User: A phenylalanine on one of the target's strands sits between a strand and a helix of this minibinder. The target is a DUF3617 domain-containing protein from Betaproteobacteria.

Target sequence: MRRLLLLLTPVLAATAHASPVPAEAPIRMAGLWLMNTTPVGAAAQTSSFHICIGAPARDDVLAHPGSAVQNCREERWSKDEHYTYYQASCEAKGGNAGVEARFAGDFKYNFQGEVTMTIASQAGAAEVTRMEIDGRRLAPCRGGLPEGRFLIKGQDGVGNLNLGEPIRQPAR

Starting binder: MKLYKITFDIEMNSKGGKEYLRIKTPYIVELSEKNAKELKEELIEAVEEFIEDVKKNPEKMERLTMSFFTKVQKLIQKYLKKN

Backbone model:
């Protein structure tokens, strides 16, 4: 009677090589985009803005997905069948920051993403923050301002801040 | 305690292929009158810093906008905790 023990092949090496492959930073198609940002956490509110992207250029947000960081090093973009990934080591106020992001979508009509920042402090404990980002292209850009000009509109005071009073009183 | 609507109406244009930026989303908060006044003062400073930063680095306008929202939300949370 031959007792042949089936060798459990070490499959771990094969799975290690099934990781995402290198990619380039995604670039949004030109047009008018509605952008939403939502911190992950209790009582978080979504912040929204429109932005008109007029010409193909390096996308400053998608090239560096982390907010409140600068001087990013070891930047890596990669992708698999479902997602585009970003990793970097950056500088933030108070120390080094690890930035990780994951995006889905075509960047032509829409995308969704999640950005995680891990900020190490001199006090020892790491601070982890997470933000959801999404964008939708609504229309072509129209009637833009002349290049290099800033138009700041406002109401009362710093122009754009209204607390405790309606912008327009209801008719009675 | 009153219910406050915080509205930003900022339009900017910059070099780098962006024609304008418009911030529209209001924040809805419930605060005492004292905390609303203090929050307003800090928000004015945050807006002034944001505008200055965009003027100095217009190519970073969108990134600076996202950082500005992060600062605004932190300020709001600070005053909600004080209620």
């Amino acid at each position: 009677m031959r007792r042949l023990l089936l060798l459990l092949t070490p499959v771990l090496a094969a799975t290690a090589h099934a990781s995402p492959v290198p990619a380039e930073a995604p670039i949004r198609m030109a047009g008018l985009w509605l952008m939403n940002t939502t911190p992950v956490g209790a009582a978080a509110q979504t912040s929204s803005f429109h932005i008109c992207i007029g010409a193909p250029a390096r996308d400053d947000v998608l090239a560096h997905p982390g907010s409140a960081v600068q001087n990013c090093r070891e930047e890596r973009w990669s992708k698999d069948e479902h997602y585009t990934y970003y990793q970097a080591s950056c500088e933030a106020k108070g120390g080094n920051a690890g930035v990780e992001a994951r995006f889905a979508g075509d960047f032509k009509y829409n995308f969704q993403g999640e950005v995680t920042m891990t900020i190490a402090s001199q006090a020892g404990a790491a601070e982890v923050t997470r933000m959801e980002i999404d964008g939708r292209r609504l229309a072509p850009c129209r009637g833009g301002l002349p290049e290099g000009r800033f138009l700041i509109k406002g109401q009362d005071g710093v122009g754009n801040l209204n607390l405790g009073e309606p912008i327009r009183q209801p008719a009675r | 305690m009153k219910l406050y609507k915080i509205t930003f109406d900022i339009e900017m244009n910059s070099k780098g292929g962006k024609e304008y930026l418009r911030i529209k989303t209001p924040y809805i908060v419930e605060l005492s009158e004292k905390n609303a006044k203090e929050l307003k003062e800090e928000l004015i400073e945050a807006v002034e810093e944001f505008i200055e930063d965009v003027k100095k680095n217009p190519e970073k306008m969108e990134r600076l906008t996202m950082s500005f929202f992060t600062k605004v939300q932190k300020l709001i949370q600070k005053y909600l905790k004080k209620n």

How do they meet?

Reply: That residue is the target's Phe49, flanked by binder strand 2 and helix 2. Strand 2 pairs with the target's backbone around His50, and strand 1 around Leu151. These structures and binding effects are model predictions, and experiments might show otherwise. Each candidate is compared with the parent, the best design so far. Swapped residues are always the binder's, and their partners the target's.

User: Take R22Q and M66I. Arg22 makes a backbone hydrogen bond with His50, and Met66, in helix 2, rests against Thr37, Phe49 and Val61. What happens?

Reply: Predicted affinity rises sharply, and this candidate becomes the parent. Gln22 keeps the backbone bond, while Ile66 meets the target's Thr37, Phe49, Pro65 and Met131. A compact, branched side chain may suit that largely nonpolar patch, though the two swaps share the credit.

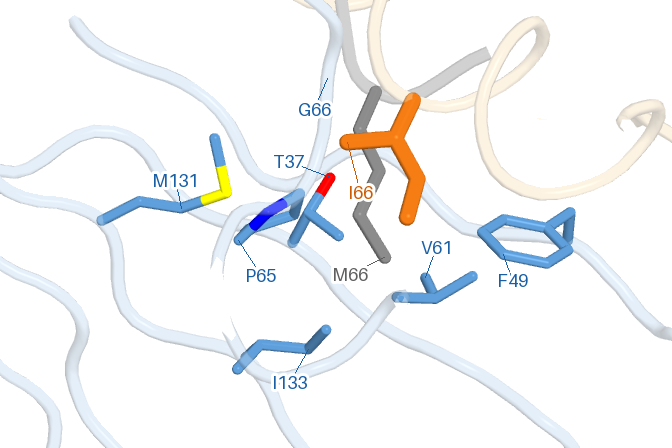
M66I near the target's Thr37, Phe49 and Met131, with the old side chain gray, the new one orange and target residues blue. Only one of the repeated predictions is pictured each time, with dashes for its possible hydrogen bonds; only those that persist from model to model count as bonds in the text.

User: What about K24N and F69L? Lys24 grazes Ser48, and Phe69, in helix 2, covers Ser47, Ser48 and Phe49.

Reply: This candidate is expected to be a weaker binder. Asn24 gains hydrogen bonds to the target's Ser48 and His50, while Leu69 loses Ser48. The new bonds apparently bring no net benefit, but neither swap can be singled out.

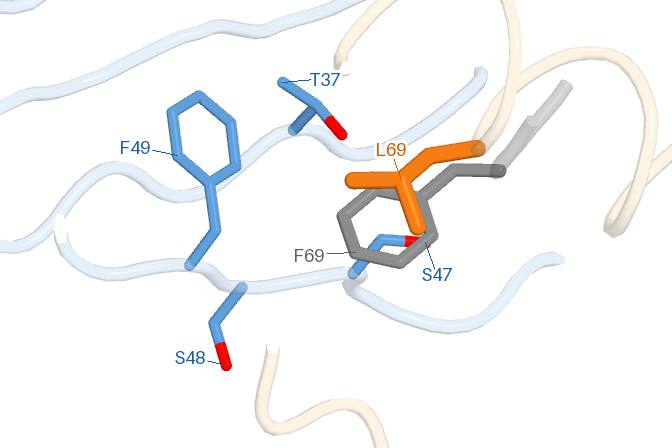
F69L beside the target's Ser47, Ser48 and Phe49.

User: Suppose E19N, I66F and F69L come together. Loop residue Glu19 skims Cys52, Ile66 sits in the patch by Phe49, and Phe69 covers Ser47 to Phe49.

Reply: Predicted affinity is far lower. Asn19 settles against the target's Cys52, Leu69 again loses Ser48, and Phe66 reaches Ile133 instead of Met131. The ring may be too bulky for this patch.

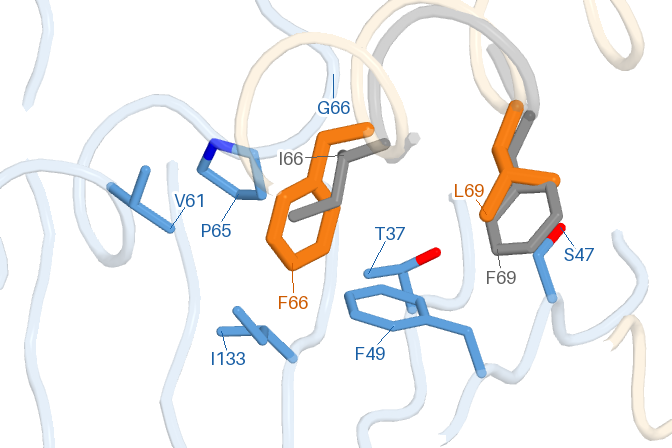
I66F and F69L around the target's Thr37, Phe49 and Ile133.

User: And Y4R with Y20P? Tyr4, on strand 1, leans on Leu163 and Pro166. Tyr20, on strand 2, lies against Cys52 and pairs with its backbone.

Reply: The pair is predicted to weaken binding. Arg4 keeps only the target's Pro166, and Pro20 makes no lasting contact. Proline has no backbone NH to donate, so it probably disrupts the strand pairing.

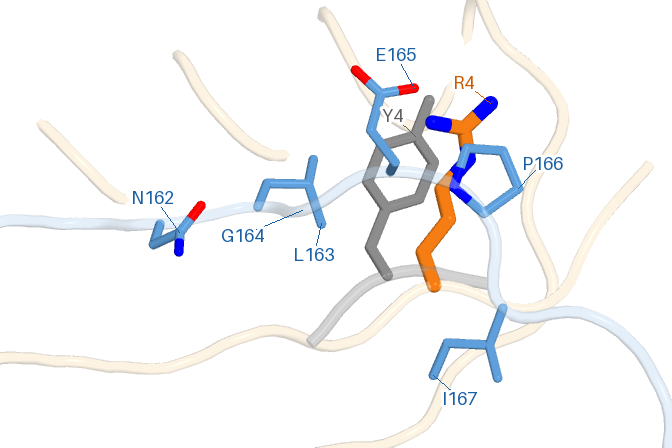
Y4R near the target's Leu163 and Pro166.

User: How do L21N, K24N and P26T fare, all on strand 2? Leu21 rests on Phe49 and Ile51, Lys24 grazes Ser48, and Pro26 has no regular partner.

Reply: Predicted affinity is essentially unchanged, so the parent stays. Asn21 only brushes the target's Phe49 and Ile51, Asn24 brushes Ser48, and Thr26 brushes Gln45. Either the leucine's packing is dispensable or another swap offsets its loss.

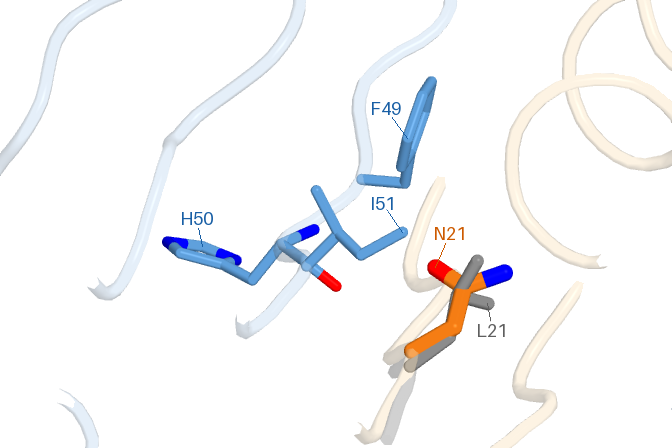
L21N beside the target's Phe49, His50 and Ile51.

User: Consider K2I, I23Y and Q77Y. Lys2 touches Pro166, Ile23 skims Ser48 and Phe49, and Gln77, in helix 2, hydrogen-bonds to the Ala43 backbone.

Reply: These are predicted to diminish binding severely. No reliable bound arrangement emerges, so the new contacts are unknown. Tyrosine might crowd the paired strand or displace the glutamine's bond, but that is conjecture.

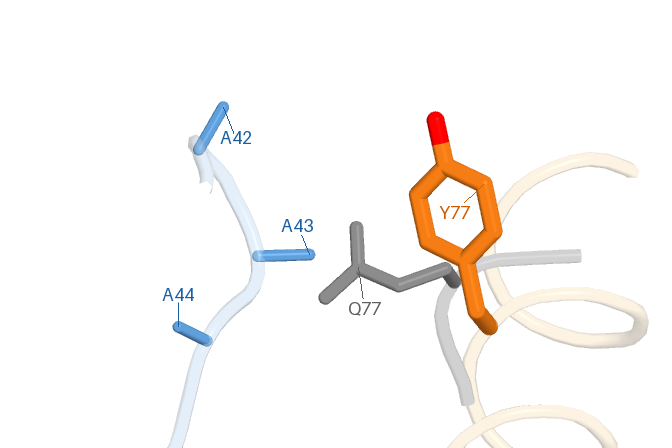
Q77Y near the target's Ala42, Ala43 and Ala44.

User: What if K24N joins E48D? Lys24 grazes Ser48, and the binder's Glu48, in helix 1, lies against Val158.

Reply: Predicted affinity falls. Asn24 bonds to the target's Ser48 and His50, while Asp48 leaves Val158 and just brushes Gly157. The shorter acid may lack the reach to pack there.

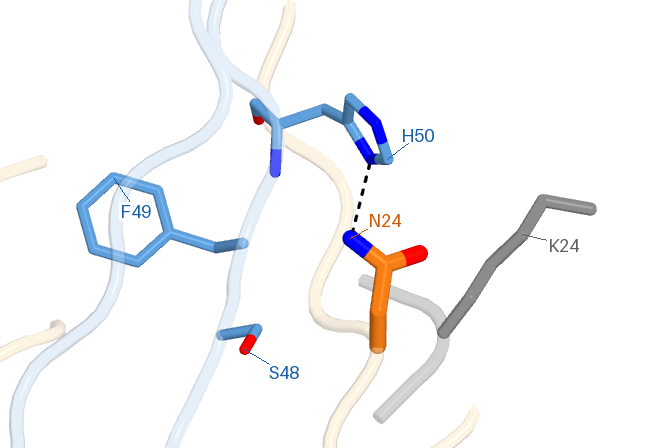
K24N beside the target's Ser48, Phe49 and His50.

User: Now L3R, T25L and Q77R. Leu3 pairs with the Ile167 backbone and touches Gln169. Thr25 rests on Ser47 and bonds to the Ser48 backbone, and Gln77 bonds to Ala43's.

Reply: A much weaker binder is expected, and its position on the target is uncertain. Leucine lacks threonine's hydroxyl and may fit poorly beside the serines, though either arginine could also be responsible.

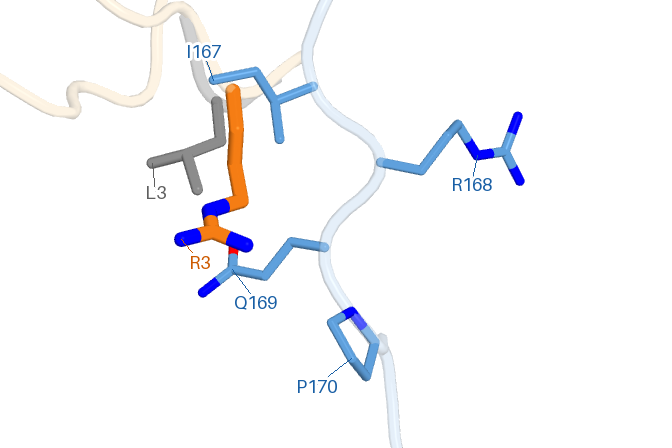
L3R near the target's Ile167 and Gln169, with the candidate laid onto the parent's pose.

User: What do Y4M and D9T do on strand 1? Tyr4 leans on Leu163 and Pro166, while Asp9 lies against Lys153 and pairs with its backbone.

Reply: Predicted affinity drops steeply, with no dependable placement for the binder. Losing an acid beside a lysine could matter, as could losing the tyrosine ring.

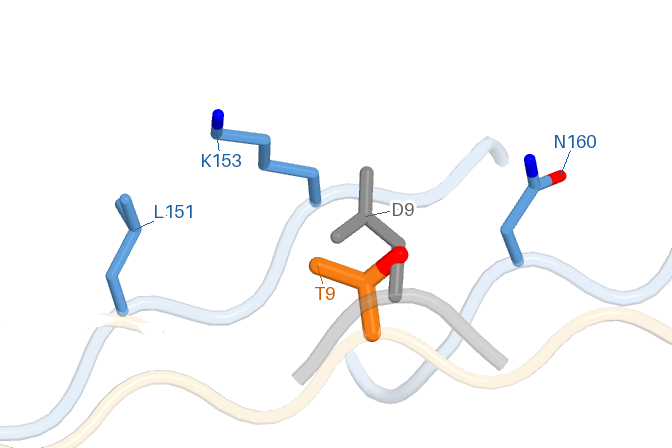
D9T near the target's Leu151 and Lys153, with the candidate laid onto the parent's pose.

User: How about F8W and L21M? Phe8, on strand 1, hardly reaches Asn160, and Leu21 rests on Phe49 and Ile51.

Reply: They are predicted to weaken binding greatly. Yet Trp8 gains the target's Leu161, and Met21 keeps both partners, so the contacts offer little explanation. Tryptophan may strain the binder's own fold.

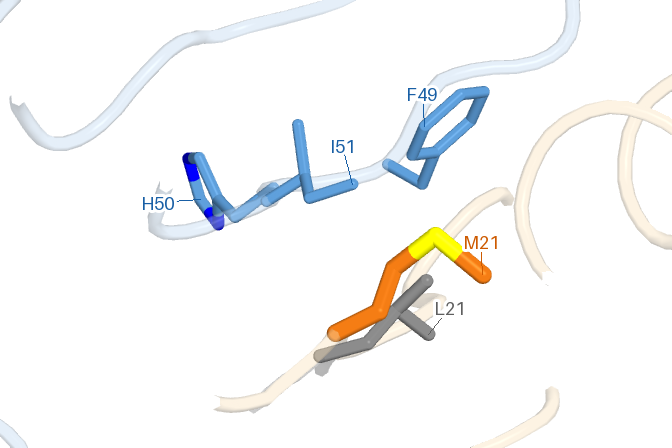
L21M beside the target's Phe49 and Ile51.

User: Take P26T, F69L and L80Q. Pro26 and Leu80, in helix 2, have no regular partners, and Phe69 covers Ser47 to Phe49.

Reply: This combination is predicted to boost binding, and it becomes the parent. Thr26 brushes the target's Gln45, Gln80 brushes Ala43, and Leu69 holds Ser47 and Phe49. Such light new contacts explain little. Threonine may regularize strand 2, but P26T and F69L both appear in earlier candidates without a gain, so neither earns sole credit.

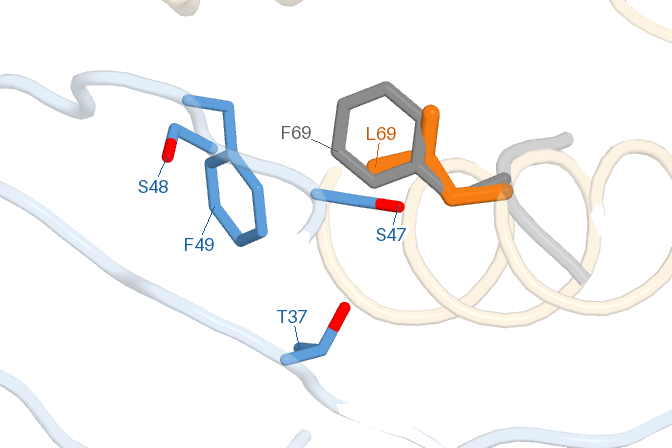
F69L among the target's Thr37, Ser47 and Phe49.

User: From this parent, what about I10K and L21Q? Ile10, on strand 1, skims Leu151 and Ile152, and Leu21 rests on Phe49 and Ile51.

Reply: Predicted affinity is lower. Lys10 only brushes the target's Asn160, while Gln21 keeps the leucine's partners. A charge may be unwelcome at position 10, whose former neighbors are nonpolar.

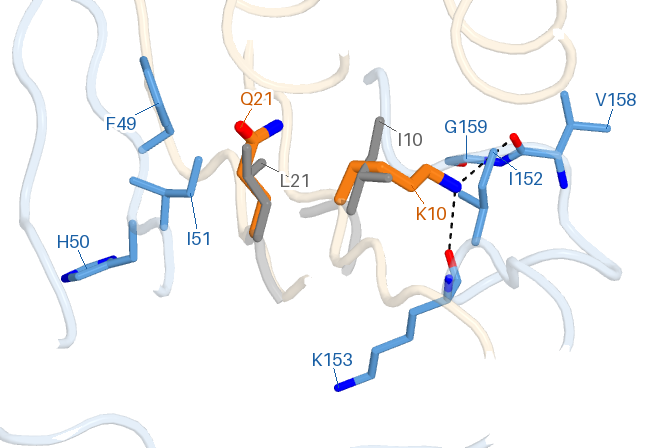
I10K and L21Q near the target's Phe49, Ile51 and Ile152.

User: And Q22R, I66M and L69F, which restore starting residues? Gln22 pairs with His50, Ile66 touches Thr37, Phe49, Val61 and Met131, and Leu69 touches Ser47 and Phe49.

Reply: The result is expected to be a weaker binder. Arg22 keeps the backbone bond and Phe69 regains the target's Ser48, but Met66 trades Val61 and Met131 for Ile133. That fits a preference for isoleucine, without isolating it.

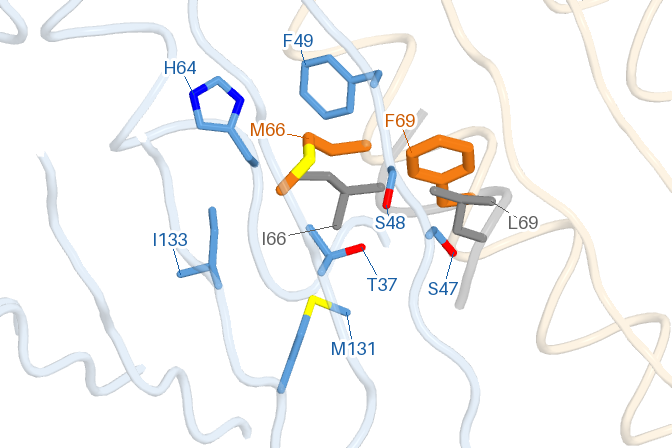
I66M and L69F around the target's Phe49, Met131 and Ile133.

User: What follows from K2N, E19L and I66V? Lys2 now has no regular partner, Glu19 skims Cys52 and Gly54, and Ile66 fills its patch by Phe49.

Reply: Predicted affinity declines. Asn2 picks up the target's Pro166, Leu19 holds nothing consistently, and Val66 retains only Phe49. Valine, one carbon smaller, probably underfills the patch.

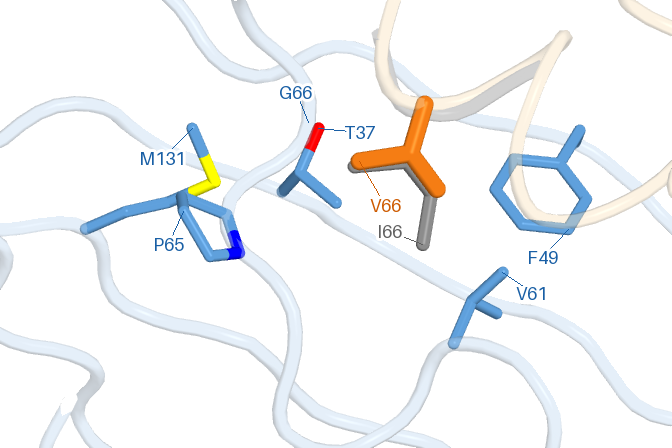
I66V near the target's Thr37, Phe49, Val61 and Met131.

User: Consider K2Q and R63Q. Lys2 is free of the target, while Arg63, in helix 2, lies against His64 and bonds to the Val69 backbone.

Reply: Predicted binding holds about level, and the parent is kept. Gln2 stays free, and Gln63 moves to the target's Val61 and Ala68. The new packing may offset the lost hydrogen bond.

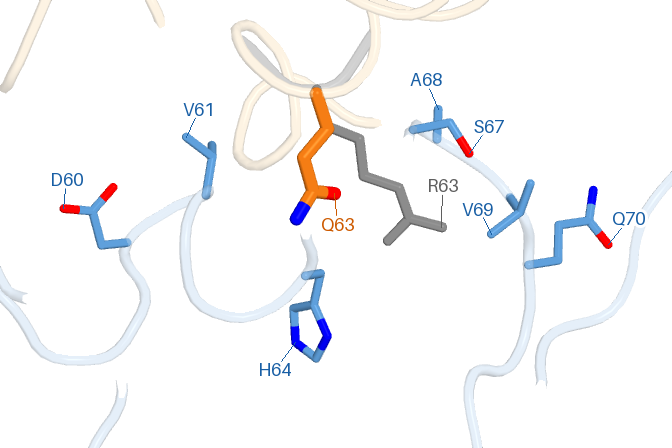
R63Q near the target's Val61, His64, Ala68 and Val69.

User: How do E11R, L21F and V29E fare? Glu11 pairs with the Leu151 backbone, Leu21 rests on Phe49 and Ile51, and Val29, on strand 2, grazes Gln45.

Reply: They are predicted to diminish binding drastically, leaving no trustworthy bound structure. Arg11 might repel the target's Lys153, which forms a salt bridge with Glu11 in the starting design, and Phe21 might crowd the interface.

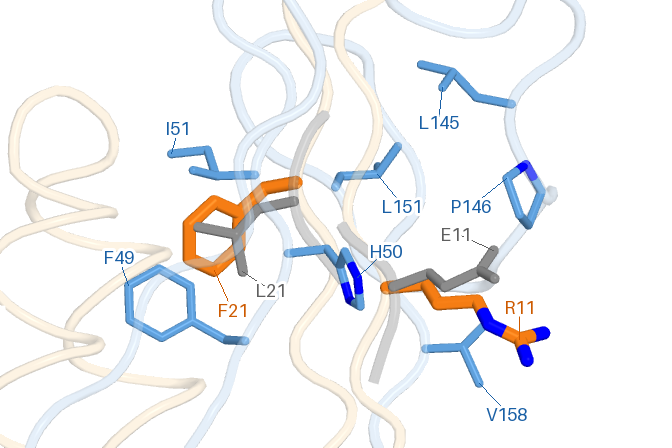
E11R and L21F near the target's Phe49, Ile51 and Leu151.

User: What about F8W, M12L and V29L? Phe8 has no regular partner here, Met12, on strand 1, rests on Phe150, and Val29 grazes Gln45.

Reply: Predicted affinity goes down. Leu12 keeps the target's Phe150, while Trp8 and Leu29 make no lasting contact. Elsewhere, binder Lys24 and Ile28 lose backbone bonds to the target's Ser48 and Gln45, suggesting that strand 2 loosens.

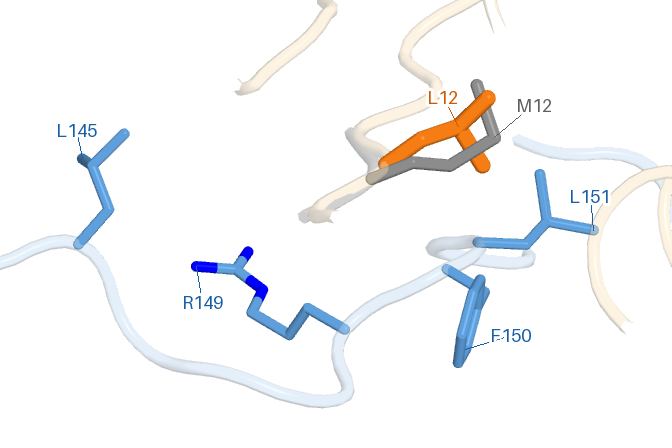
M12L beside the target's Phe150 and Leu151.

User: Which design comes out best overall?

Reply: The one carrying R22Q, P26T, M66I, F69L and L80Q. Its interface is modelled with confidence, and its predicted affinity is far higher than the starting design's.

Final binder: MKLYKITFDIEMNSKGGKEYLQIKTTYIVELSEKNAKELKEELIEAVEEFIEDVKKNPEKMERLTISFLTKVQKLIQKYQKKN

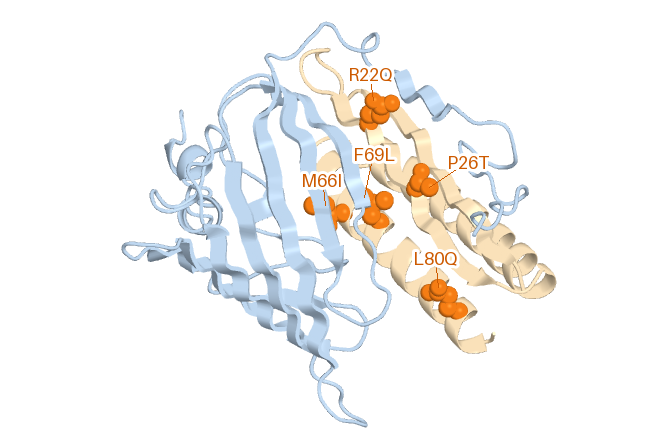
The whole final complex, with the target pale blue, the binder pale orange and side chains that differ from the start as orange spheres.

User: So what does this target want from a binder?

Reply: The predictions favor backbone pairing along two target strands. Binder positions 20, 22 and 24 pair with the target's Cys52, His50 and Ser48, and positions 9 and 11 with Lys153 and Leu151.

Around the target's Phe49, they favor medium-sized nonpolar side chains: isoleucine at binder position 66, with leucines at 21 and 69, although those two are less clear-cut. Binder Met12, Ile51 and Val54 cover the target's Phe150. Polar groups hold the edges, with binder Glu62 forming a salt bridge to the target's Arg28, and binder Thr25, Tyr27 and Gln73 bonding along the target's Gln45 to Ser48.

The predictions argue against proline at binder position 20, a larger or smaller residue at 66, tryptophan at 8, and giving up the acids at 9 and 11. Since every swap comes in a group, these preferences remain inferences.